# Substitutions in a minibinder against an aromatic ring-hydroxylating oxygenase

The starting design was a 65-residue minibinder with two helices joined by a loop, set against a largely loop-built surface of the alpha subunit of an aromatic ring-hydroxylating oxygenase from Pseudomonadota. All structures and effects described here came from computation, with nothing measured by experiment.

Target sequence: MLHETQVALAKRIFALIDERGTDMSDSCSSNPVSAYNCAAVLKQERRRLFTDRPVLITASCQVKSPGDYLTDDRCGVPILLVRNRDGILNAFANVCRHRGARLANGCGRDATAFVCPYHGWGYNLDGKLRLLAPRGAFPGLECEHTDLVCLPVAERHGLVWVLPKPGGTIDEETLLPGLDDEIASYSLADFTHFGTRALEKRLNWKLAVDTFLESWHIDKLHKATINPIFLPGIGLVDTFGDNMRLTFPRRSIVDMRSQPEQSWDLLRHTLVVYVLFPNTLLNWQGRHFEIWRMFPADDKDPDNCVAEASLYPPTPIHTEQARAHWTRNFDLLMDVVEKEDFDLAEQIQRGFHSRMQENITFGRHEPALAYYHERLRMALTPA

Starting binder: MTFEEVKEKYLKAKARFYKMLAELRKVAQGALNKEQLPIMDEYNAIDIEYLKAKAEYEKRKGRRR

Predicted starting complex, target first:
């Protein structure tokens, strides 16, 4: 984030503190409960949000070197992401062209090829078939039937998207509209992937996203954990097409105010949440990033969610003391979000099935929720 | 080369191929590391040699009919 932007946001925050206010919409709005519990909505989302649109997979620092790879099964298409010998990032369907077995699981480094565990078909890092076992049993095979199915991939400002649709294209200019320079300023490629963890919860994936879109619950749900750190009920909301930037001040920001404006470092005194539509939260936590990716857990039950979190320290981890520090940080993150946010969200999801409420209400002080669900409705409307 | 020499070359190539295929199946699955790459390259060379020897043998065998 450029210093000029940091100063502008700090001034907006100080005005809100003085007025005891927050960013507000013009009116309250409603959202139908069916957005969270309808199987027909889930079916549309699988197609329109998780197949027909680019999906953020990871940060570039996780697949930095030639032979680095990962697999991702979250969007309904099994994905193999690998950096080739020339440093080019490739995405494939993780589906052997012989009989459909997976080529690899998990993630790793220093790969030179992938050999199917079923019958030994082997592929190079460009997805080309290089090993037939035995070759004489497969006369007359054409490359379009033997090479891995390519998926469109984009690597931009240290982030990676895949379109899980063969033969499509990614327009990279549409990934971060109005945010390209700001995201570039963080130098995300220089961060370290510490680890990735997942929570399987009985709630709709959008309800998981919703909990990150306002700070009003902090003084109640997070009373002992997060409330001592943050100024609750104060937030900035800025929109960038389908994306948003949410800025939540820490209590420590009041100490920065007395210093010269040139020395202001907003990023040390705020949580910055980049909502990368539809399902990704890129969170600045003062020194490090975390990435949350929310998915439906299956194609049939909208009540099932996978919430995936990845932690990105600013520097390499070379000592046991540093590793222990980031392990405790990650443990705290996962514990607080599950036990204080998502366990309550599971109760909310069960309550939707009672049919006592057809609509939920977003207050004027919740403009990010209103905007997010408006953009979702537009994306689910036929072109 | 005589037909018997072509047949001998074919049978030797066949034996090497099945021996190498068995070795490949023991060690190669999933993501191959740098140490495992040579076995894939060796297998490919032996497989190509076998198919070439088989094709020449079948050609010469057909002329004898």
């Amino acid at each position: 984030m450029l210093h000029e932007t940091q100063v502008a946001l700090a001034k907006r925050i100080f005005a809100l503190i003085d007025e005891r206010g927050t960013d507000m919409s013009d009116s309250c709005s409603s959202n139908p409960v069916s957005a969270y519990n309808c199987a027909a909505v889930l079916k549309q989302e699988r197609r329109r949000l998780f197949t027909d649109r680019p999906v953020l997979i990871t940060a570039s620092c996780q697949v930095k070197s030639p032979g680095d790879y990962l697999t991702d099964d979250r969007c309904g298409v099994p994905i193999l992401l690998v950096r080739n010998r020339d440093g080019i990032l490739n995405a494939f369907a993780n589906v052997c062209r012989h009989r459909g077995a997976r080529l690899a699981n998990g993630c790793g480094r220093d790969a030179t090829a992938f050999v199917c565990p079923y019958h030994g078909w082997g592929y190079n890092l460009d997805g080309k078939l290089r090993l037939l076992a035995p070759r004489g049993a497969f006369p007359g095979l054409e490359c379009e039937h033997t090479d891995l199915v390519c998926l469109p991939v984009a690597e931009r400002h240290g982030l990676v998207w895949v379109l899980p649709k063969p033969g499509g294209t990614i327009d990279e200019e549409t990934l971060l509209p109005g945010l390209d320079d700001e995201i570039a300023s963080y130098s995300l490629a220089d961060f370290t992937h510490f680890g990735t963890r997942a929570l399987e919860k009985r709630l709709n994936w959008k309800l998981a996203v919703d909990t990150f879109l306002e700070s009003w619950h902090i003084d109640k749900l997070h009373k002992a954990t997060i409330n001592p750190i943050f100024l609750p009920g104060i937030g900035l909301v800025d929109t960038f097409g389908d994306n948003m930037r949410l800025t939540f001040p820490r209590r420590s920001i009041v100490d920065m105010r007395s210093q010269p404006e040139q020395s202001w470092d907003l990023l040390r005194h705020t949580l910055v949440v980049y909502v990368l539509f539809p399902n990704t939260l890129l969170n600045w936590q003062g020194r490090h990033f975390e990435i949350w990716r929310m998915f439906p857990a299956d194609d049939k039950d909208p009540d099932n969610c996978v919430a995936e979190a990845s932690l990105y320290p600013p520097t390499p981890i070379h000592t046991e003391q540093a590793r222990a520090h980031w392990t405790r940080n990650f443990d705290l993150l996962m514990d607080v979000v599950e036990k204080e946010d998502f366990d309550l969200a599971e109760q909310i999801q069960r309550g939707f099935h009672s049919r006592m409420q057809e609509n939920i209400t977003f207050g004027r002080h919740e403009p990010a929720l209103a905007y997010y669900h408006e953009r979702l409705r537009m994306a689910l409307t036929p072109a | 080369m005589t037909f018997e020499e072509v047949k001998e070359k074919y049978l030797k190539a066949k034996a090497r191929f099945y021996k190498m295929l068995a070795e490949l199946r023991k060690v190669a699955q999933g993501a191959l590391n740098k140490e495992q790459l040579p076995i894939m390259d060796e297998y490919n060379a032996i497989d190509i040699e076998y198919l070439k020897a088989k094709a020449e043998y079948e050609k010469r065998k057909g002329r004898r009919r």

The binder's loop ran along target T112 to P117, making backbone hydrogen bonds through G30, L32 and N33. The first helix rested F17 on target P134 and L24 on target L131. The second helix covered target L131 with M40 and Y43, and gathered N44, D47 and L51 around target R135.

## The second helix and the connecting loop

The first design carried D47->G, which was predicted to be affinity-reducing. Binder D47 had lain against target R135, forming a salt bridge with its side chain and a hydrogen bond to its backbone. The variant could not be placed reliably on the target. Glycine has no charge to offer and tends to loosen helices, and either could explain the loss.

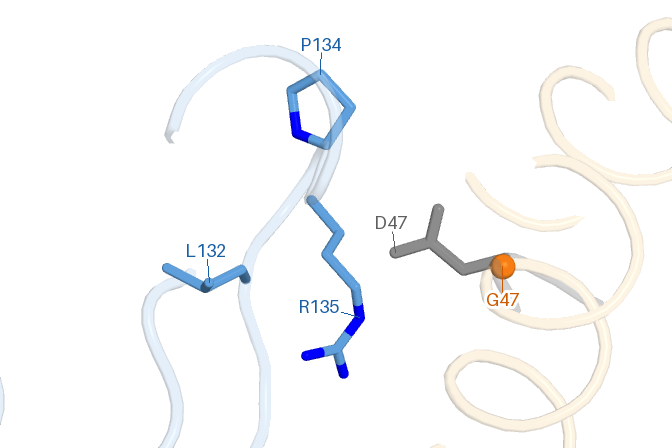
D47->G overlaid on the earlier pose, with the old residue in gray, the new one in orange and target L132, P134 and R135 in blue. The close-ups each come from a single predicted structure, whose polar contacts are dashed; the text goes by what most predictions agree on, which may be fewer bonds.

The G30->Y variant was modelled to associate less readily than the working design, which was still the starting sequence. Binder G30 had shared a backbone hydrogen bond with target V115, and no dependable arrangement emerged with tyrosine. Glycine allows close approaches and unusual backbone angles, which a large ring may have prevented.

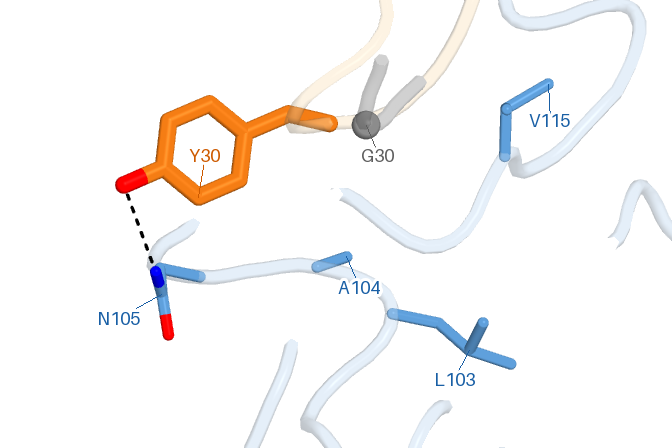
G30->Y beside target L103, A104, N105 and V115.

The predicted effect of A28->M on affinity was beneficial, and this became the working design. In the binder loop, A28 had rested against target V115, whereas the longer, flexible methionine only grazed it. The contacts did not account for the gain.

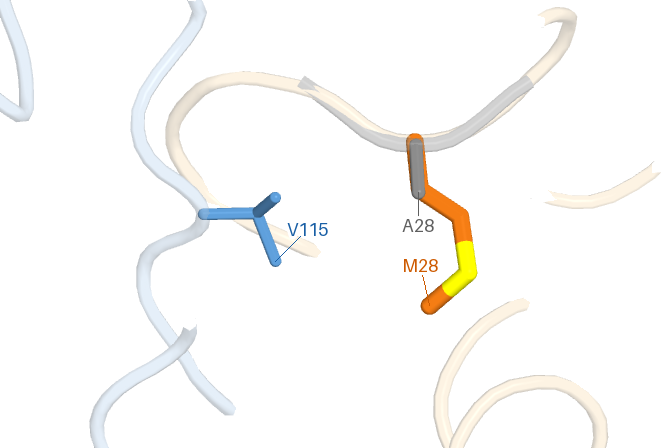
A28->M shown with target V115.

With N44->R on the binder, computed affinity decreased sharply relative to the working design. N44, in the second helix, had hydrogen-bonded to the backbone of target R130, and the variant found no convincing position. A long, positive side chain was probably a poor fit so near target R130 and R135, both positive themselves.

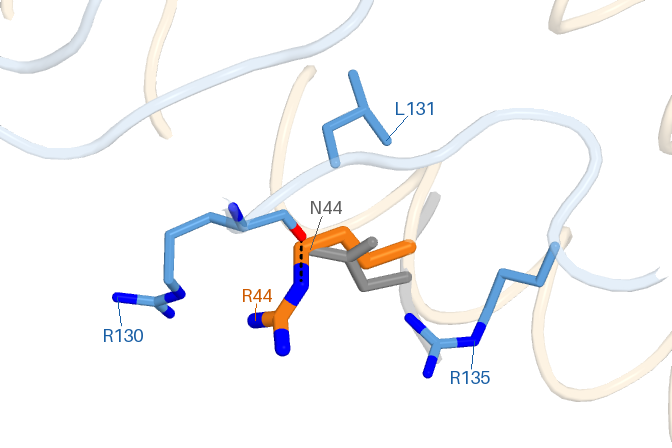
N44->R among target R130, L131 and R135.

In the presence of G30->Y, this time alongside M28, predicted binding appeared greatly diminished. The glycine's backbone bond to target V115 had survived into the working design, and tyrosine again left the complex uncertain. Similar behavior in both backgrounds suggested that this point in the loop had little room for a ring.

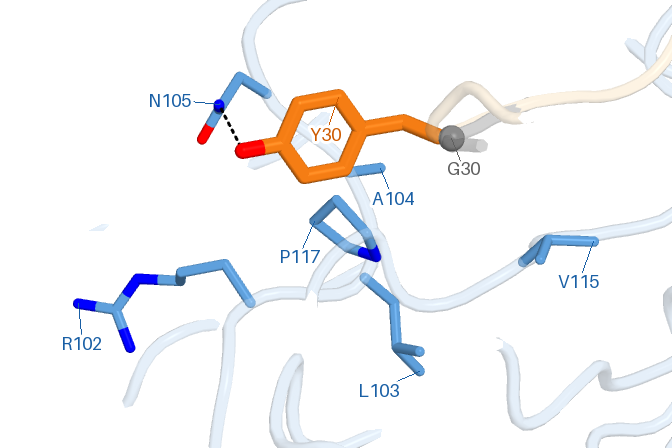
G30->Y with target R102 to N105, V115 and P117.

What happened to modelled binding with L32->F was that it went down a long way. Binder L32 had done double duty in the loop: its backbone hydrogen-bonded to target T112 and A113, while the residue nestled against target A113 and V115. Phenylalanine gave no trustworthy placement. It is also hydrophobic, so the likelier problem was shape, with a broad, rigid ring prying the backbones apart.

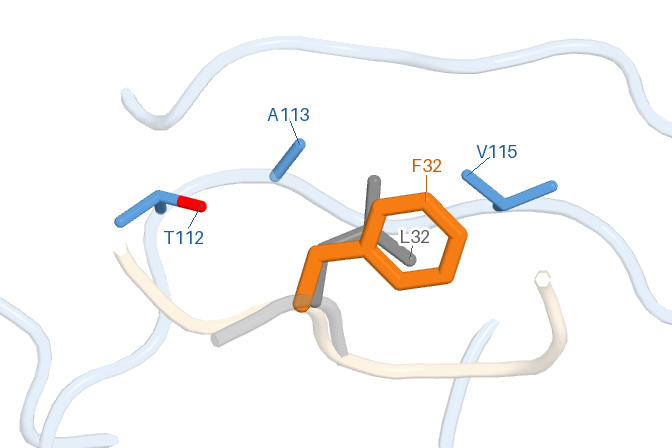
L32->F next to target T112, A113 and V115.

## The loop and the helices on either side

A design combining K26->P, L37->R and L51->Y was predicted to be affinity-enhancing, and all three substitutions joined M28 in the working design. Binder position 26, in the loop, had no lasting contact with the target before or after. In the second helix, R37 leaned on target T112 as leucine had, and added a hydrogen bond to its backbone, something a leucine side chain cannot make. Y51 took over leucine's place against target R135 and G136.

The first helix's contacts also changed. Binder F17 reached target A133, and binder R25 settled against target H119 and bonded to its backbone, while binder L24 lost touch with target L131. The new bond at R37, a broader surface at Y51 and a stiffer loop at P26 were all plausible contributors, but this design could not separate them.

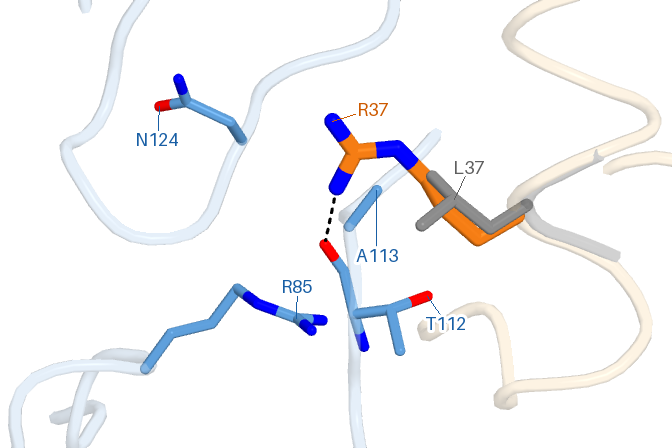
L37->R with target R85, T112, A113 and N124.

The variant carrying Q29->M, L32->F and N44->W was expected to associate far less readily than the working design. Binder Q29 had touched target P117, L32 had held the loop along target T112 and A113, and N44 had hydrogen-bonded to target R135 and the R130 backbone. The new complex was too uncertain to interpret. L32->F had already been damaging alone and may have sufficed, though putting bulky tryptophan in a polar site or changing Q29 could have added to the cost.

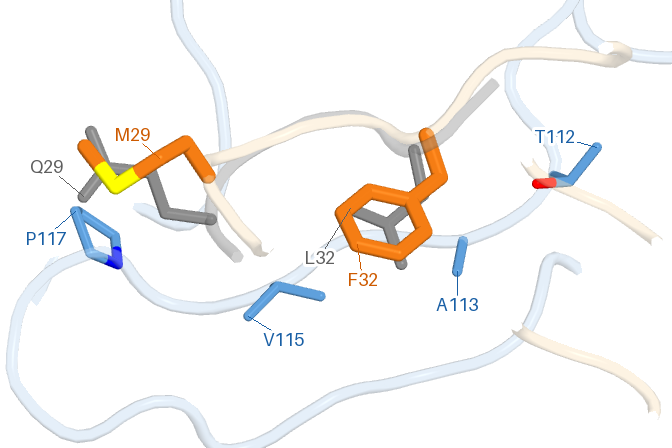
L32->F and Q29->M with target T112, A113, V115 and P117.

The computed effect of F17->K on affinity was strongly detrimental. From the binder's first helix, F17 had covered target A133 and P134, a small nonpolar patch well suited to an aromatic ring. Lysine produced no credible binding arrangement, presumably because a flexible, charged chain could not replace that flat surface.

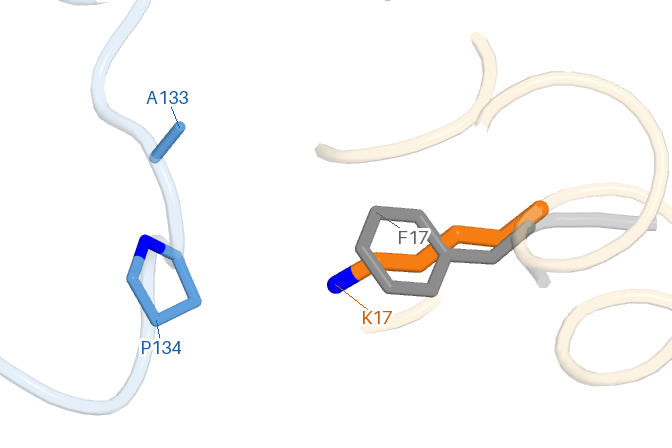
F17->K near target A133 and P134.

With F17->R on the binder, predicted affinity fell far below that of the working design. Arginine lost the ring's contact with target A133 and only brushed P134. Elsewhere, binder R25 let go of target H119 and binder D47 left target A133, although binder R37 picked up target A113. Together with the lysine result, this suggested that position 17 needed a nonpolar face and helped seat other parts of the binder.

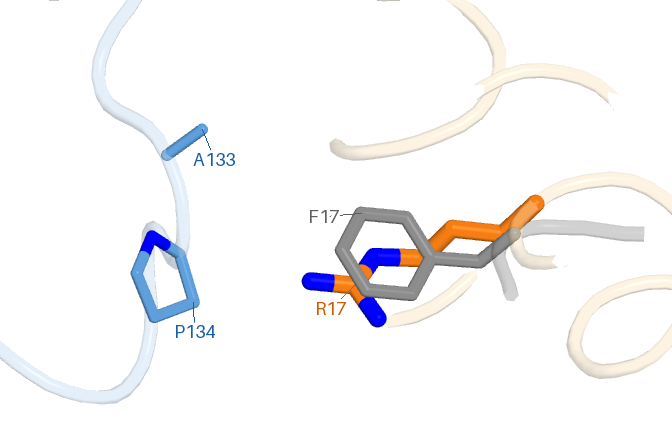
F17->R near target A133 and P134.

In the presence of L32->W, modelled binding appeared much diminished. Binder L32 had fitted against target A113 and V115, right beside the loop's backbone hydrogen bonds, and the tryptophan variant could not be positioned with any certainty. As with phenylalanine, the likely reading was that an aromatic side chain was too bulky where the chains ran so close.

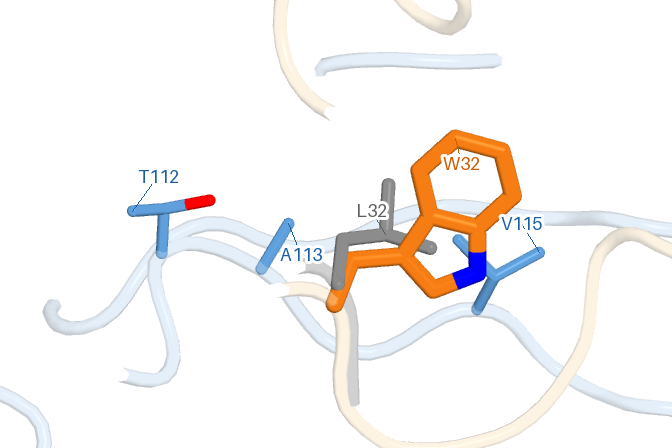
L32->W beside target T112, A113 and V115.

## The polar face of the second helix

With R37->I, predicted binding went down steeply. Binder R37 had lain along target T112 and hydrogen-bonded to its backbone, and isoleucine yielded no reliable complex. A short, branched hydrocarbon has neither arginine's reach nor its hydrogen-bond donors. This supported a role for R37 in the working design, although it was not a direct comparison with the original leucine.

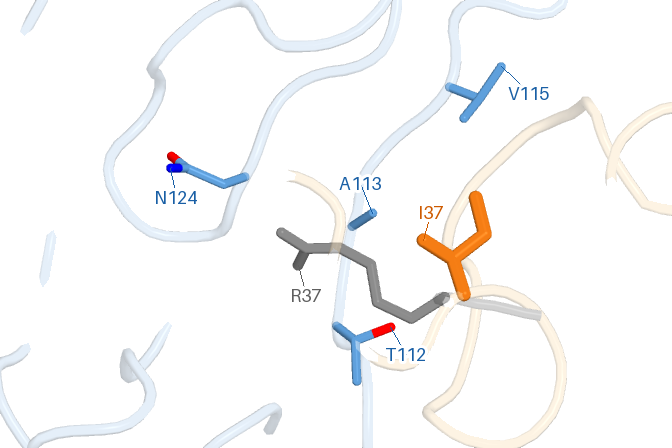
R37->I with target T112, A113, V115 and N124.

The N44->D design was classed as affinity-neutral in the predictions, so the working design kept asparagine. Binder N44's hydrogen bonds to target R135 and the R130 backbone gave way to a salt bridge with R135, apparently an even trade. Set against arginine, and less cleanly against tryptophan, this pointed to a site for a small polar residue, either neutral or negative.

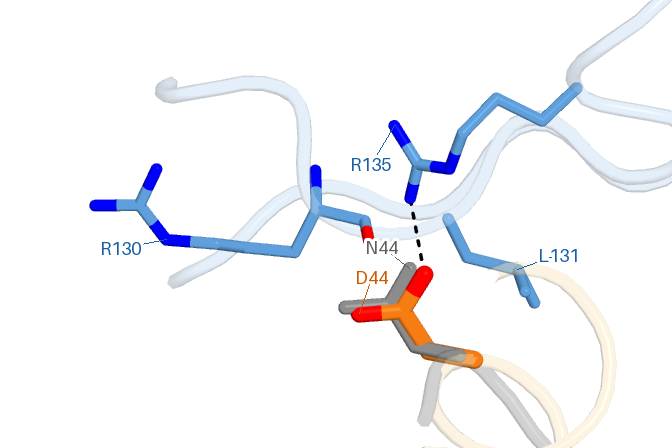
N44->D among target R130, L131 and R135.

The variant with A31->V, R37->K and Y51->E was computed to associate less readily than the working design. In the binder loop, V31 kept alanine's contacts with target Y69 and F114 and added A111. Binder K37 still touched target T112 but lacked the backbone hydrogen bond. Binder E51 stayed against target R135, exchanging tyrosine's packing against target G136 for a hydrogen bond to its backbone. Binder R25 and Q29 also lost their packing against target H119 and P117, respectively.

The missing bond at position 37 fitted the isoleucine result, but no single substitution could be blamed, and none was kept.

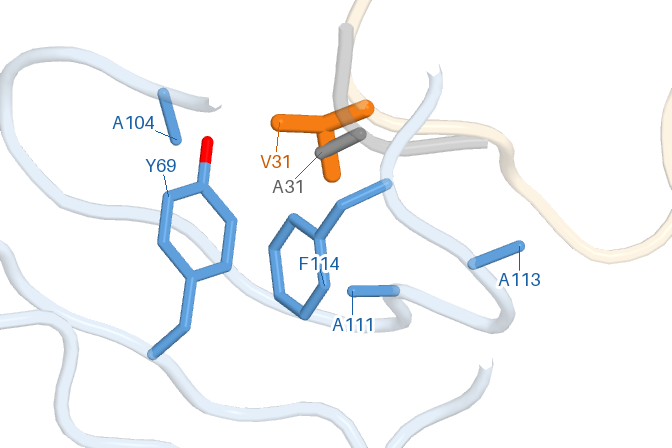
A31->V with target Y69, A104, A111, A113 and F114.

## The first helix near the loop

The predicted effect of L24->F on affinity was beneficial, and the substitution was carried forward. Binder L24 had no persistent target contact in the working design, whereas phenylalanine reached both target V115 and L131. The larger ring probably filled a hydrophobic gap that leucine no longer spanned.

Target R130 also gained packing from binder M40 and a salt bridge with binder D41, though it now lay near the like charge of binder R37. Binder R25 stopped packing against target H119 but kept its hydrogen bond.

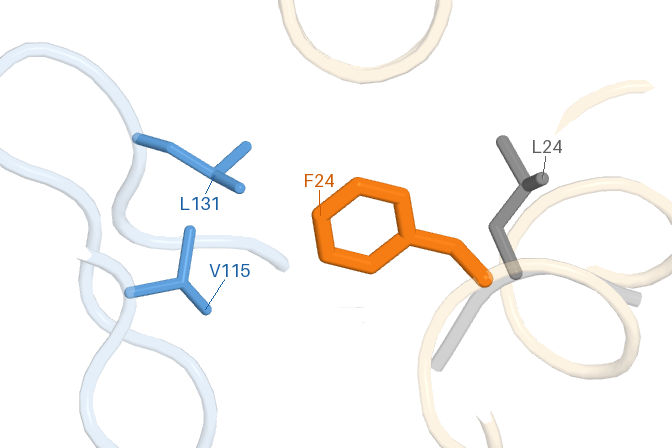
L24->F with target V115 and L131.

## The interface as a whole

The best design overall carried L24->F, K26->P, A28->M, L37->R and L51->Y, and was predicted to bind far better than the starting design.

Final binder: MTFEEVKEKYLKAKARFYKMLAEFRPVMQGALNKEQRPIMDEYNAIDIEYYKAKAEYEKRKGRRR

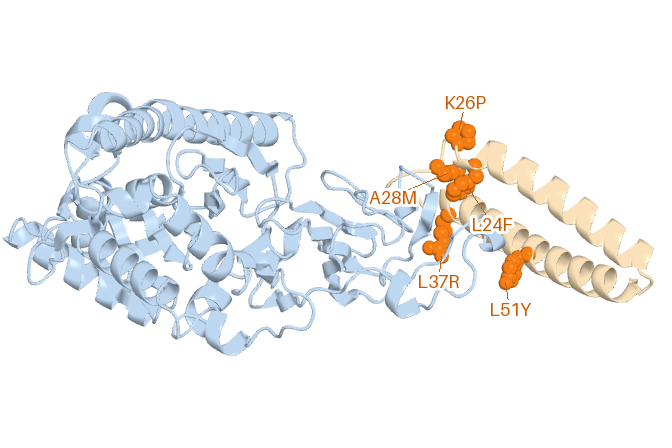
The final complex, with the target in pale blue, the binder in pale orange and side chains that differ from the start as orange spheres.

The predictions favored a binder loop lying backbone to backbone with target T112, A113 and V115, with glycine at binder position 30 and leucine at 32. On the first helix they favored aromatic rings, with F17 over target A133 and P134, and F24 across target V115 and L131. On the second helix they favored arginine at 37 to reach the target T112 backbone, and asparagine or aspartate at 44 with aspartate at 47 to meet target R135. Binder P26 and Y51 were never introduced alone, and M28 helped without a clear contact to explain it.

The changes to avoid, by the same predictions, were aromatic bulk at binder positions 30 and 32, positive charge at 17 or 44, and loss of the hydrogen-bonding side chains at 37 and 47.